The binder covers a mixed surface on an N-acetyltransferase from Flavobacteriales: a strand edge with exposed backbone, a charged loop beside it, and a helix carrying both nonpolar and basic side chains. The structures and binding effects described here may be plausible, but all are computed and none is measured.

Target sequence: MSTSTFKHMDDGKEGRFIVEVDGKEAGYIKYKWLENGNINANGTLVHDEYRDHRLGMPLFDKLIEFATEKGIKIYPTCPFVVKVFSRRPDLHHLLTDDYVRPA

Starting binder sequence: DEAFRNSLNALGDVPDPPVLFQEFDRRFREQNGGDVAKLSEDERNIRTAALFVKIVDAWEARRASGASASSSQ

Structure prediction before any mutation:
Amino acid sequence: MSTSTFKHMDDGKEGRFIVEVDGKEAGYIKYKWLENGNINANGTLVHDEYRDHRLGMPLFDKLIEFATEKGIKIYPTCPFVVKVFSRRPDLHHLLTDDYVRPA
Amino acid sequence: DEAFRNSLNALGDVPDPPVLFQEFDRRFREQNGGDVAKLSEDERNIRTAALFVKIVDAWEARRASGASASSSQ
């Protein structure tokens, strides 16, 4: 049996949501705070041994929940988050006004 | 590099990562002339993400085409 749990760390300059599987860190989604009060989602990692656990979307969901609860927007630069937003036009209202999506 | 690999792992059900790595590396070098050291970290991340989307979209399109077995008009 496998269990996954989430942790959230934020020091006021940067933060991350961490997923653990059976007490081991399996991946994270991280961000940094921007001067305007929004966040730059600048890194996503899932370790090789967990790549078939489908942990990316739960991490993304934590980031979206966080931004929604705070009333802030996201400037994505990491490839995973950029890709998920490209599939989710229903979430484009959460993108910062200055963000330009890839063609 | 590591951002591409990590994002493939985050997606999950993706084809053999070494094959997609090789395609990413080749295309990235073609677009940037191998002069990656001149790019800021932000510029590199933006270009990596754009190419990631293109490579994964192409793979998803081929998979959907083969799975549906539909004829085109």
């Amino acid at each position: 049996m496998s269990t996954s749990t989430f942790k959230h760390m934020d020091d006021g300059k940067e933060g991350r949501f961490i997923v653990e599987v059976d007490g081991k860190e399996a991946g994270y989604i991280k961000y940094k705070w921007l001067e305007n009060g929004n966040i730059n989602a600048n890194g996503t990692l899932v370790h090789d041994e967990y790549r078939d656990h489908r942990l990316g979307m739960p991490l993304f969901d934590k980031l979206i929940e966080f931004a929604t609860e705070k009333g802030i927007k996201i400037y994505p630069t990491c490839p995973f988050v950029v890709k998920v937003f490209s599939r989710r036009p229903d979430l484009h209202h959460l993108l910062t006004d200055d963000y330009v999506r890839p063609a | 590099d590591e951002a591409f690999r990590n994002s493939l792992n985050a997606l999950g059900d993706v084809p053999d990562p070494p094959v997609l790595f090789q395609e990413f590396d080749r295309r990235f070098r073609e677009q940037n002339g191998g002069d990656v050291a001149k790019l800021s970290e932000d510029e590199r991340n933006i270009r990596t993400a754009a190419l990631f989307v293109k490579i994964v979209d192409a793979w998803e399109a081929r998979r959907a085409s083969g799975a549906s077995a539909s004829s085109s008009q």

The 73-residue minibinder meets this surface mainly through its first and third helices. Each candidate carries substitutions in the binder and is compared with the incumbent, the best design so far, which is initially the starting sequence.

What happens on changing glycine 12 to aspartate, phenylalanine 52 to leucine and glutamate 60 to lysine?

Result: The candidate is predicted to bind much worse, and has no reliable pose. In the incumbent's third helix, Phe52 rests on target Pro79 and Lys83, while Glu60 forms salt bridges with target Lys83 and Arg87. A lysine there would face like charges, and leucine offers less surface than a ring. Either could hurt, as could replacing the flexible loop residue Gly12.

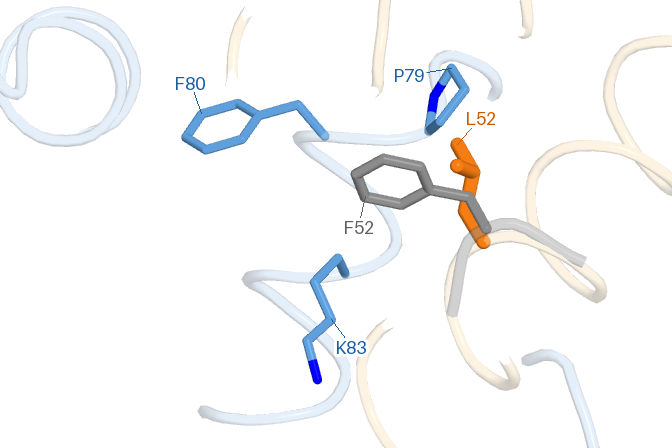
Phenylalanine 52 to leucine, overlaid on the earlier pose, with the old side chain gray, the new one orange, and target Pro79, Phe80 and Lys83 blue. Here and below, any dashes link polar atoms that lie close in one sampled model; the description keeps to bonds found in a majority of the models.

How does the binder fare with serine 7 to histidine, proline 17 to leucine and serine 65 to alanine?

Result: It comes out behind in the prediction. Ser7, in the first helix, lies against target Pro79 and Phe80 and hydrogen-bonds to the Phe80 backbone. His7 touches target Cys78 and Pro79 but loses that bond, perhaps because its ring is too bulky. Leu17 only grazes target Arg51, where the proline packed, and position 65 has no lasting contact.

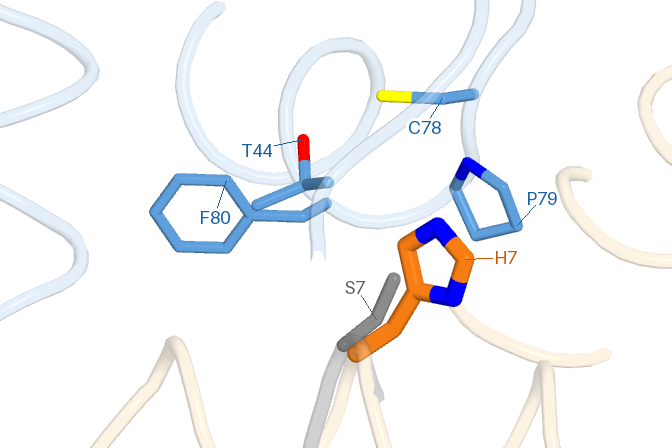
Serine 7 to histidine, with target Thr44, Cys78, Pro79 and Phe80.

What follows from alanine 10 to glutamate with aspartate 13 to asparagine?

Result: The pair is computed to be strongly unfavorable. Glu10 keeps Ala10's contact with target Phe80 and reaches target Val46, but this puts a charge among nonpolar groups. In the loop, neutral Asn13 gives up Asp13's salt bridge to target Arg54. Binder Asn9 also loses its hold on target Val46.

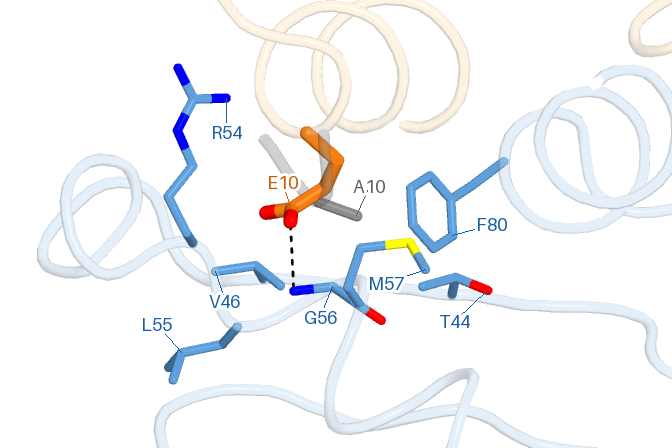
Alanine 10 to glutamate, with target Val46, Gly56 and Phe80 among the neighbors.

What about glycine 12 to arginine and alanine 49 to leucine?

Result: These are predicted to weaken binding greatly, and no dependable pose emerges. Ala49, in the third helix, sits against target Pro79 and Val82, where leucine may not fit. Arg12 would bring positive charge near target Arg51, which the glycine only brushes. Both explanations are tentative.

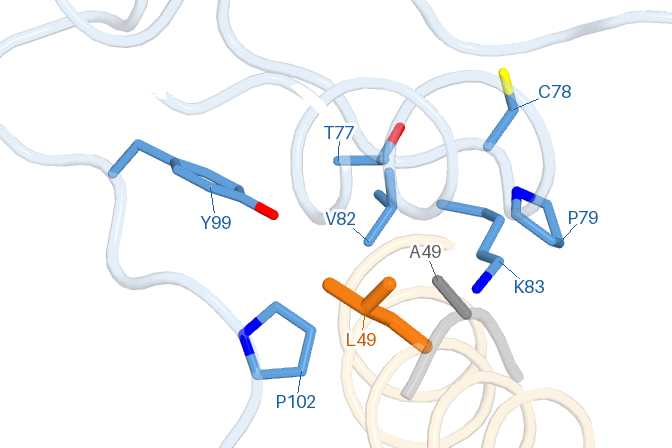
Alanine 49 to leucine, overlaid on the earlier pose, with target Pro79, Val82 and their neighbors.

What is the effect of leucine 11 to phenylalanine and aspartate 57 to glutamate?

Result: The candidate is predicted to bind worse. Leu11 packs against target Phe80, whereas Phe11 lies on target Lys83 instead. Glu57 keeps the negative charge yet loses Asp57's salt bridge to that lysine, suggesting that side-chain length matters as well as charge.

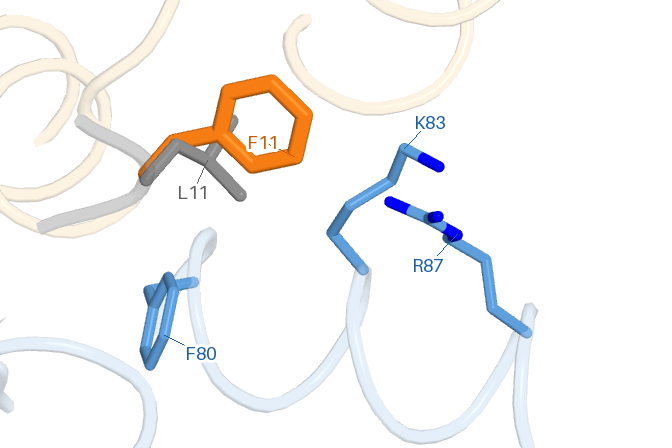
Leucine 11 to phenylalanine, with target Phe80, Lys83 and Arg87.

Where do asparagine 9 to arginine and alanine 50 to glycine leave the design?

Result: It comes out ahead in the prediction and becomes the incumbent, carrying both substitutions forward. Arg9, in the first helix, keeps the asparagine's hydrogen bond to the backbone of target Val46 and its packing on Val46 and Arg51. The hydrogen bond to target Asp48 becomes a salt bridge, while binder Arg5 loses its own bridge to that residue. Gly50 largely withdraws from target Pro102.

Elsewhere, binder Leu11 gains target Lys83, binder Asp13 now pairs with target Arg87, and binder Asn45 bonds to the backbone of target Asn42. Arginine's reach and charge are a plausible source of the gain, though the two substitutions are not separated.

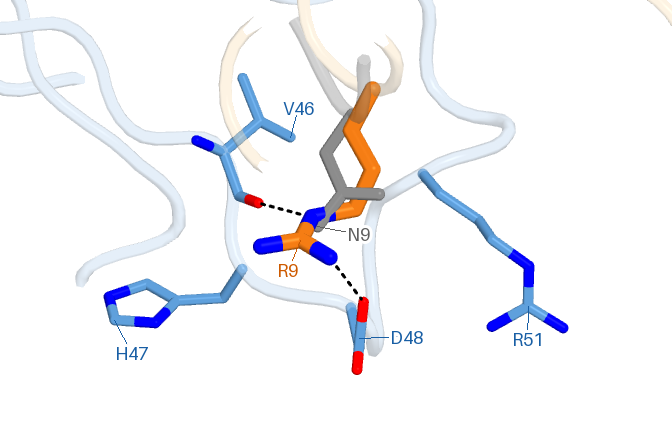
Asparagine 9 to arginine, with target Val46, His47, Asp48 and Arg51.

What comes of arginine 9 to asparagine together with aspartate 35 to glutamate?

Result: The combination is computed to be highly unfavorable, with no trustworthy pose. Asparagine cannot replace Arg9's salt bridge to target Asp48, and loop residue Asp35 has no lasting contact to lose. Since the starting design has a pose with Asn9, the contacts do not explain so large a drop.

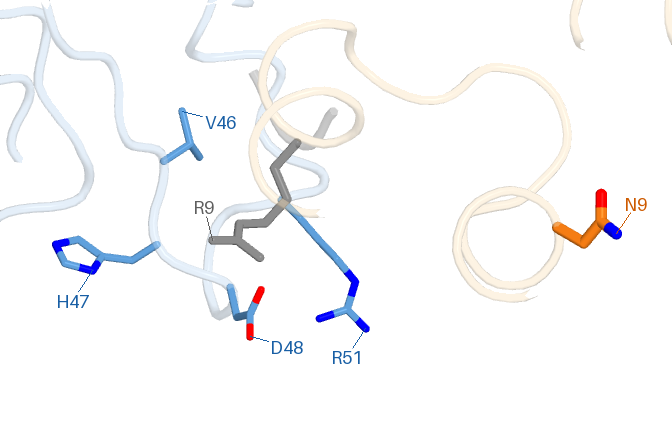
Arginine 9 to asparagine, overlaid on the earlier pose, with target Val46, His47, Asp48 and Arg51.

How do arginine 9 to leucine, aspartate 13 to alanine and aspartate 57 to arginine compare?

Result: This candidate falls far behind in the prediction. Leu9 still touches target Asp48 and Arg51, but has neither the salt bridge nor the bond to the target's Val46 backbone. Ala13 abandons target Arg87, and Arg57 replaces a salt bridge to target Lys83 with a like charge. These losses probably add up.

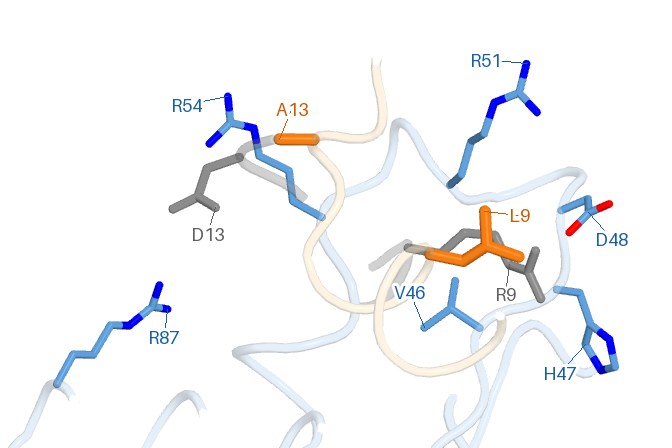
Arginine 9 to leucine and aspartate 13 to alanine, with target Val46, Asp48, Arg51, Arg54 and Arg87.

What happens with proline 17 to lysine, asparagine 45 to arginine and glycine 50 to proline?

Result: The candidate is predicted to bind better, and becomes the incumbent with all three substitutions. Arg45, in the third helix, keeps the hydrogen bond to the backbone of target Asn42 and trades contact with target Thr77 for packing on Gly43 and Pro79. That longer reach may outweigh its closeness to the positive target Lys30. Lys17 makes no lasting contact, and Pro50 only skims target Pro102. In this model, binder Arg9 touches target Asp48 without a salt bridge, and binder Leu11 also reaches target Arg87.

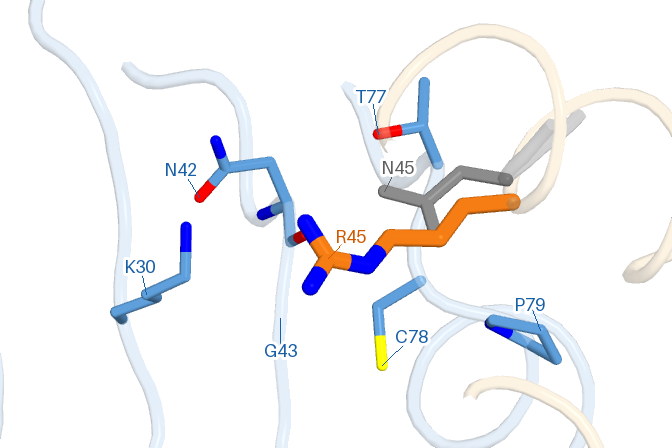
Asparagine 45 to arginine, with target Lys30, Asn42, Gly43, Thr77 and Pro79.

What do aspartate 13 to methionine and phenylalanine 52 to valine do?

Result: They are predicted to weaken binding sharply. Met13 cannot form the salt bridge to target Arg87, and the smaller Val52 keeps target Pro79 but loses Lys83. Binder Ser7 and Arg9 both lose their bonds to the target backbone, which suggests that the first helix is unsettled too.

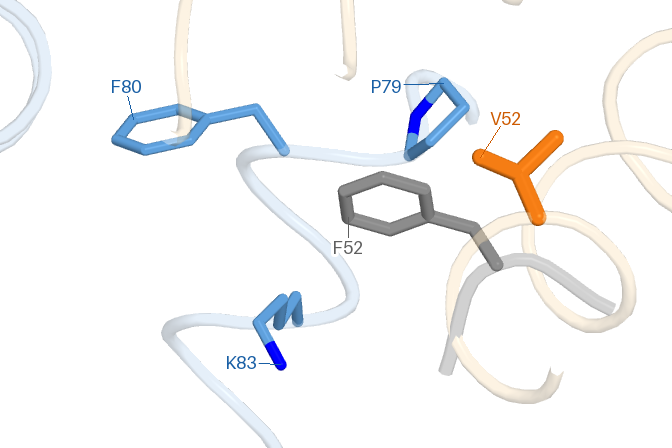
Phenylalanine 52 to valine, with target Pro79, Phe80 and Lys83.

How does arginine 9 to asparagine fare alongside phenylalanine 21 to isoleucine?

Result: The pair is computed to be unfavorable. Asn9 keeps the bond to the target's Val46 backbone and hydrogen-bonds to target Asp48, while binder Ala10 gains a backbone bond to target Gly56. However, binder Leu11 leaves target Lys83 and Arg87, and binder Asp13 loses its bridge to Arg87. Position 21, in the second helix, has no lasting target contact.

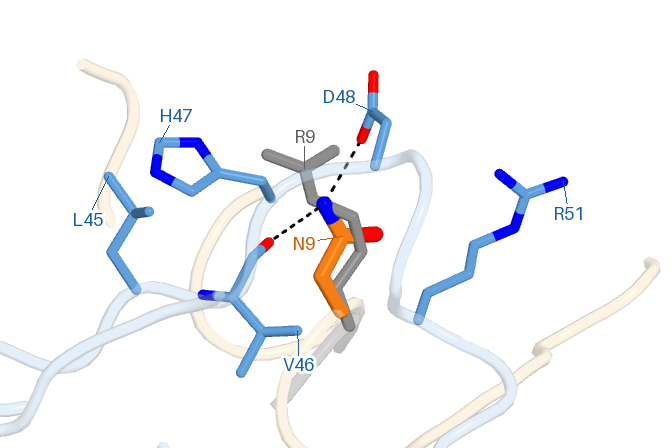
Arginine 9 to asparagine, with target Leu45, Val46, His47, Asp48 and Arg51.

What about asparagine 6 to aspartate with arginine 9 to asparagine?

Result: The candidate is predicted to bind worse. Asp6 lies on target Leu45 just as Asn6 does, and Asn9 makes the same bonds as in the previous candidate. Binder Leu11 and Asp13 again lose their contacts with target Lys83 and Arg87, hinting that position 9 influences how the neighboring residues sit.

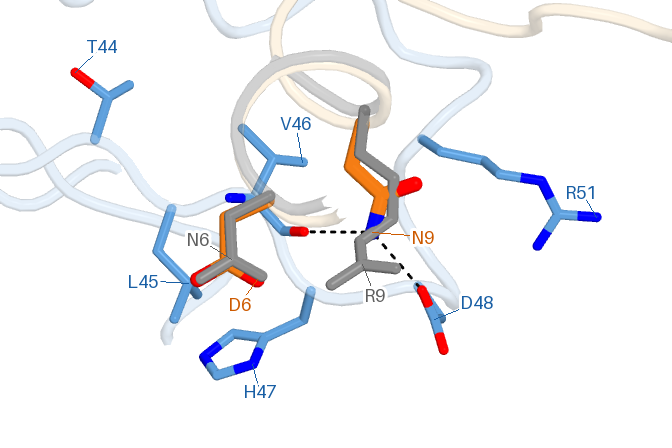
Arginine 9 to asparagine and asparagine 6 to aspartate, with target Leu45, Val46, Asp48 and Arg51.

And with asparagine 6 to aspartate, arginine 9 to asparagine and leucine 39 to phenylalanine?

Result: This set also comes out behind in the prediction. Loop position 39 stays clear of the target, and the added phenylalanine makes no evident difference to the outcome. The same Lys83 and Arg87 contacts disappear, and binder Lys17 now approaches the like-charged target Arg51.

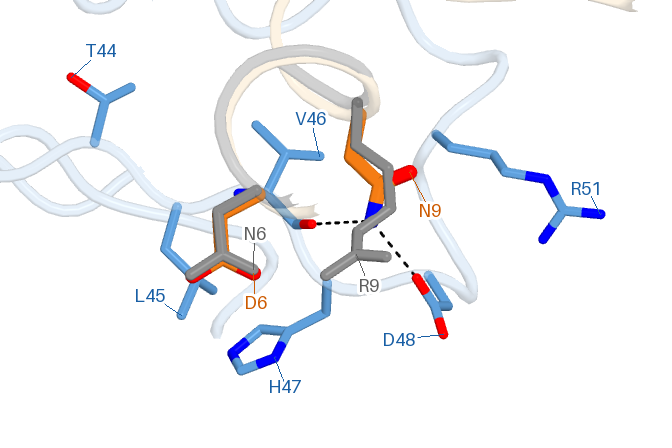
Arginine 9 to asparagine and asparagine 6 to aspartate, with target Thr44, Leu45, Val46 and Asp48.

What do arginine 9 to asparagine and aspartate 35 to glutamate do to the present incumbent?

Result: They are predicted to weaken binding greatly. This time there is a pose, showing the familiar losses at target Lys83 and Arg87, with binder Lys17 near target Arg51. Glu35 has no lasting contact, so the interface does not explain why this drop exceeds the last three.

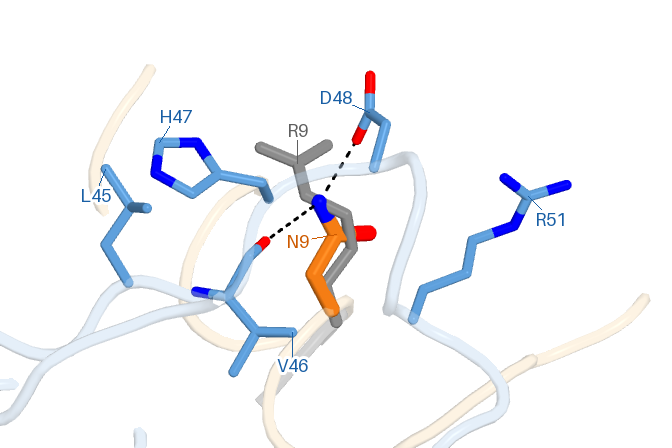
Arginine 9 to asparagine, with target Val46, Asp48 and Arg51.

What follows from arginine 9 to asparagine and proline 18 to alanine?

Result: The substitutions are computed to be unfavorable. Position 18, in the second helix, makes no steady contact either way. Asn9 bonds to target Val46 and Asp48, but once more binder Leu11 and Asp13 let go of target Arg87.

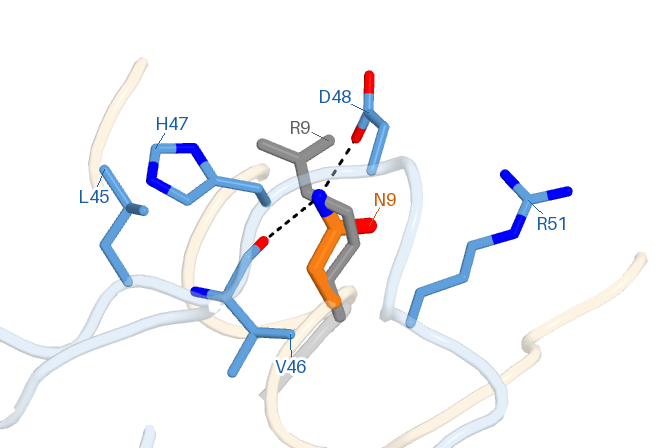
Arginine 9 to asparagine, with target Leu45, Val46, Asp48 and Arg51.

How does the design respond to arginine 9 to asparagine with leucine 39 to phenylalanine?

Result: It is predicted to bind worse. Binder Arg5 regains a salt bridge to target Asp48, which apparently does not offset the recurring losses at target Lys83 and Arg87. Phe39 stays off the interface. Seeing the same pattern with different accompanying substitutions points to Asn9 as the likely common cause.

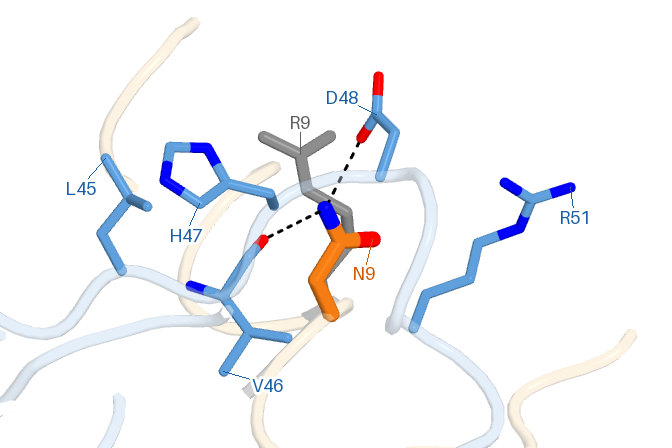
Arginine 9 to asparagine, with target Val46, His47, Asp48 and Arg51.

What is the effect of asparagine 6 to threonine and alanine 10 to tyrosine?

Result: The candidate comes out behind in the prediction. Thr6 loses target Leu45. Tyr10 extends beyond target Phe80 to Thr44, Leu45 and Val46, and bonds to the Val46 backbone. Binder Arg9 loses that same bond and its contact with target Asp48. Like Glu10 earlier, the larger side chain seems to gain contacts at the expense of position 9.

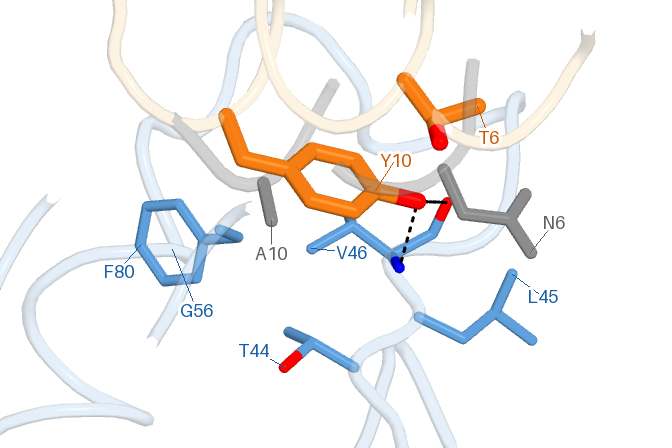
Alanine 10 to tyrosine and asparagine 6 to threonine, with target Thr44, Leu45, Val46, Gly56 and Phe80.

What happens with arginine 9 to lysine and leucine 11 to methionine?

Result: These are predicted to weaken binding. Lys9 forms a salt bridge with target Asp48 but loses the Val46 backbone bond and the packing on Arg51, so positive charge alone may not be enough. Met11 keeps target Phe80 and Lys83 but not Arg87, and binder Asp13 also loses its bridge to Arg87.

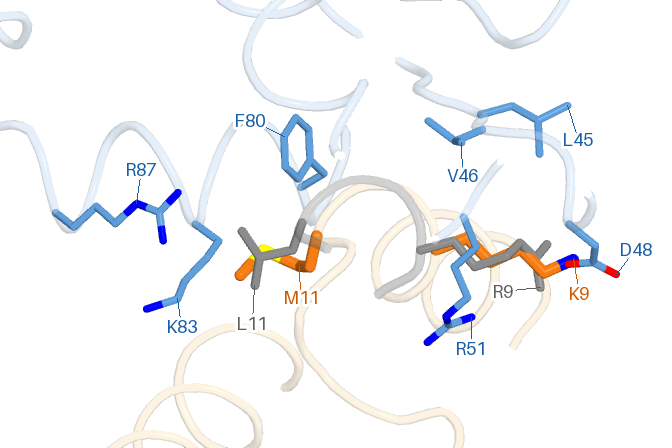
Arginine 9 to lysine and leucine 11 to methionine, with target Val46, Asp48, Phe80, Lys83 and Arg87.

What comes of asparagine 6 to aspartate, arginine 9 to asparagine and arginine 45 to asparagine?

Result: The candidate is predicted to bind much worse. Asn45 keeps the bond to the backbone of target Asn42 but exchanges Gly43 and Pro79 for Thr77 and Cys78. The usual losses at target Lys83 and Arg87 return. The first two substitutions alone give a smaller drop, which suggests that Arg45 makes its own contribution.

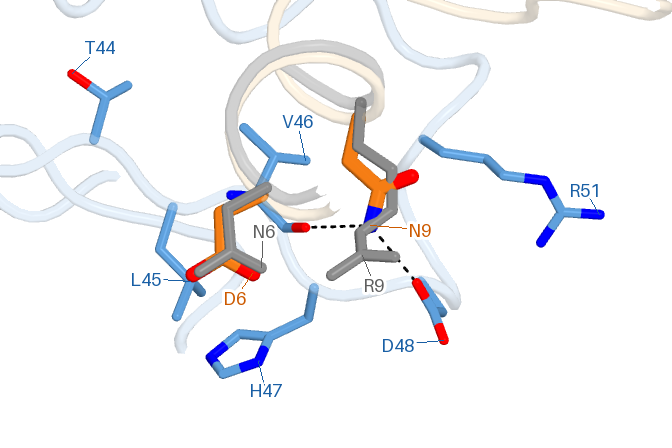
Arginine 9 to asparagine and asparagine 6 to aspartate, with target Leu45, Val46, His47, Asp48 and Arg51.

The best design overall carries asparagine 9 to arginine, proline 17 to lysine, asparagine 45 to arginine and alanine 50 to proline, the last by way of glycine. It is predicted to bind much better than the starting design, and its interface is modelled with confidence.

Final binder sequence: DEAFRNSLRALGDVPDKPVLFQEFDRRFREQNGGDVAKLSEDERRIRTAPLFVKIVDAWEARRASGASASSSQ

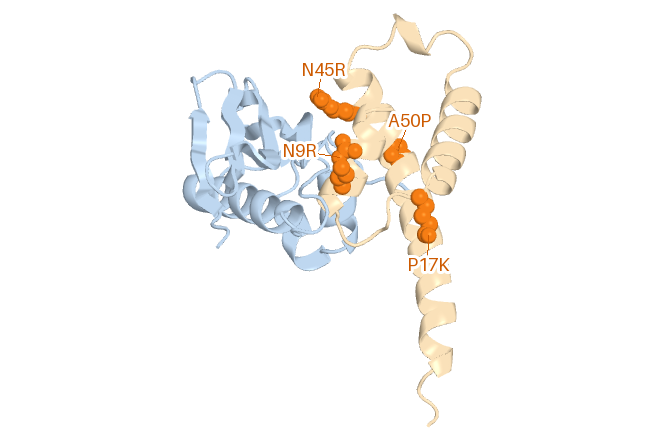
The whole final complex, with the target pale blue, the binder pale orange and the side chains that differ from the start as orange spheres.

The predictions favor a binder that bonds to this target's exposed backbone while covering its partly nonpolar helix. In the binder, they favor arginine at position 9, reaching target Val46 and Asp48, and arginine at 45, spanning target Asn42 to Pro79. Small residues suit the close approaches: serine at 7, bonded to the target's Phe80 backbone, and alanine at 10 and 49. Leucine at 11 and phenylalanine at 52 supply packing around target Pro79, Phe80 and Lys83, while Asp13, Asp57 and Glu60 answer the positive charges of target Lys83 and Arg87.

The predictions argue against neutralizing or reversing those acidic residues, adding bulk at 7, 10 or 49, shrinking 52, or replacing Gly12 with a charged residue or Arg9 with a shorter one. Because every candidate combines substitutions, these preferences are inferences, best supported at positions 9 and 45.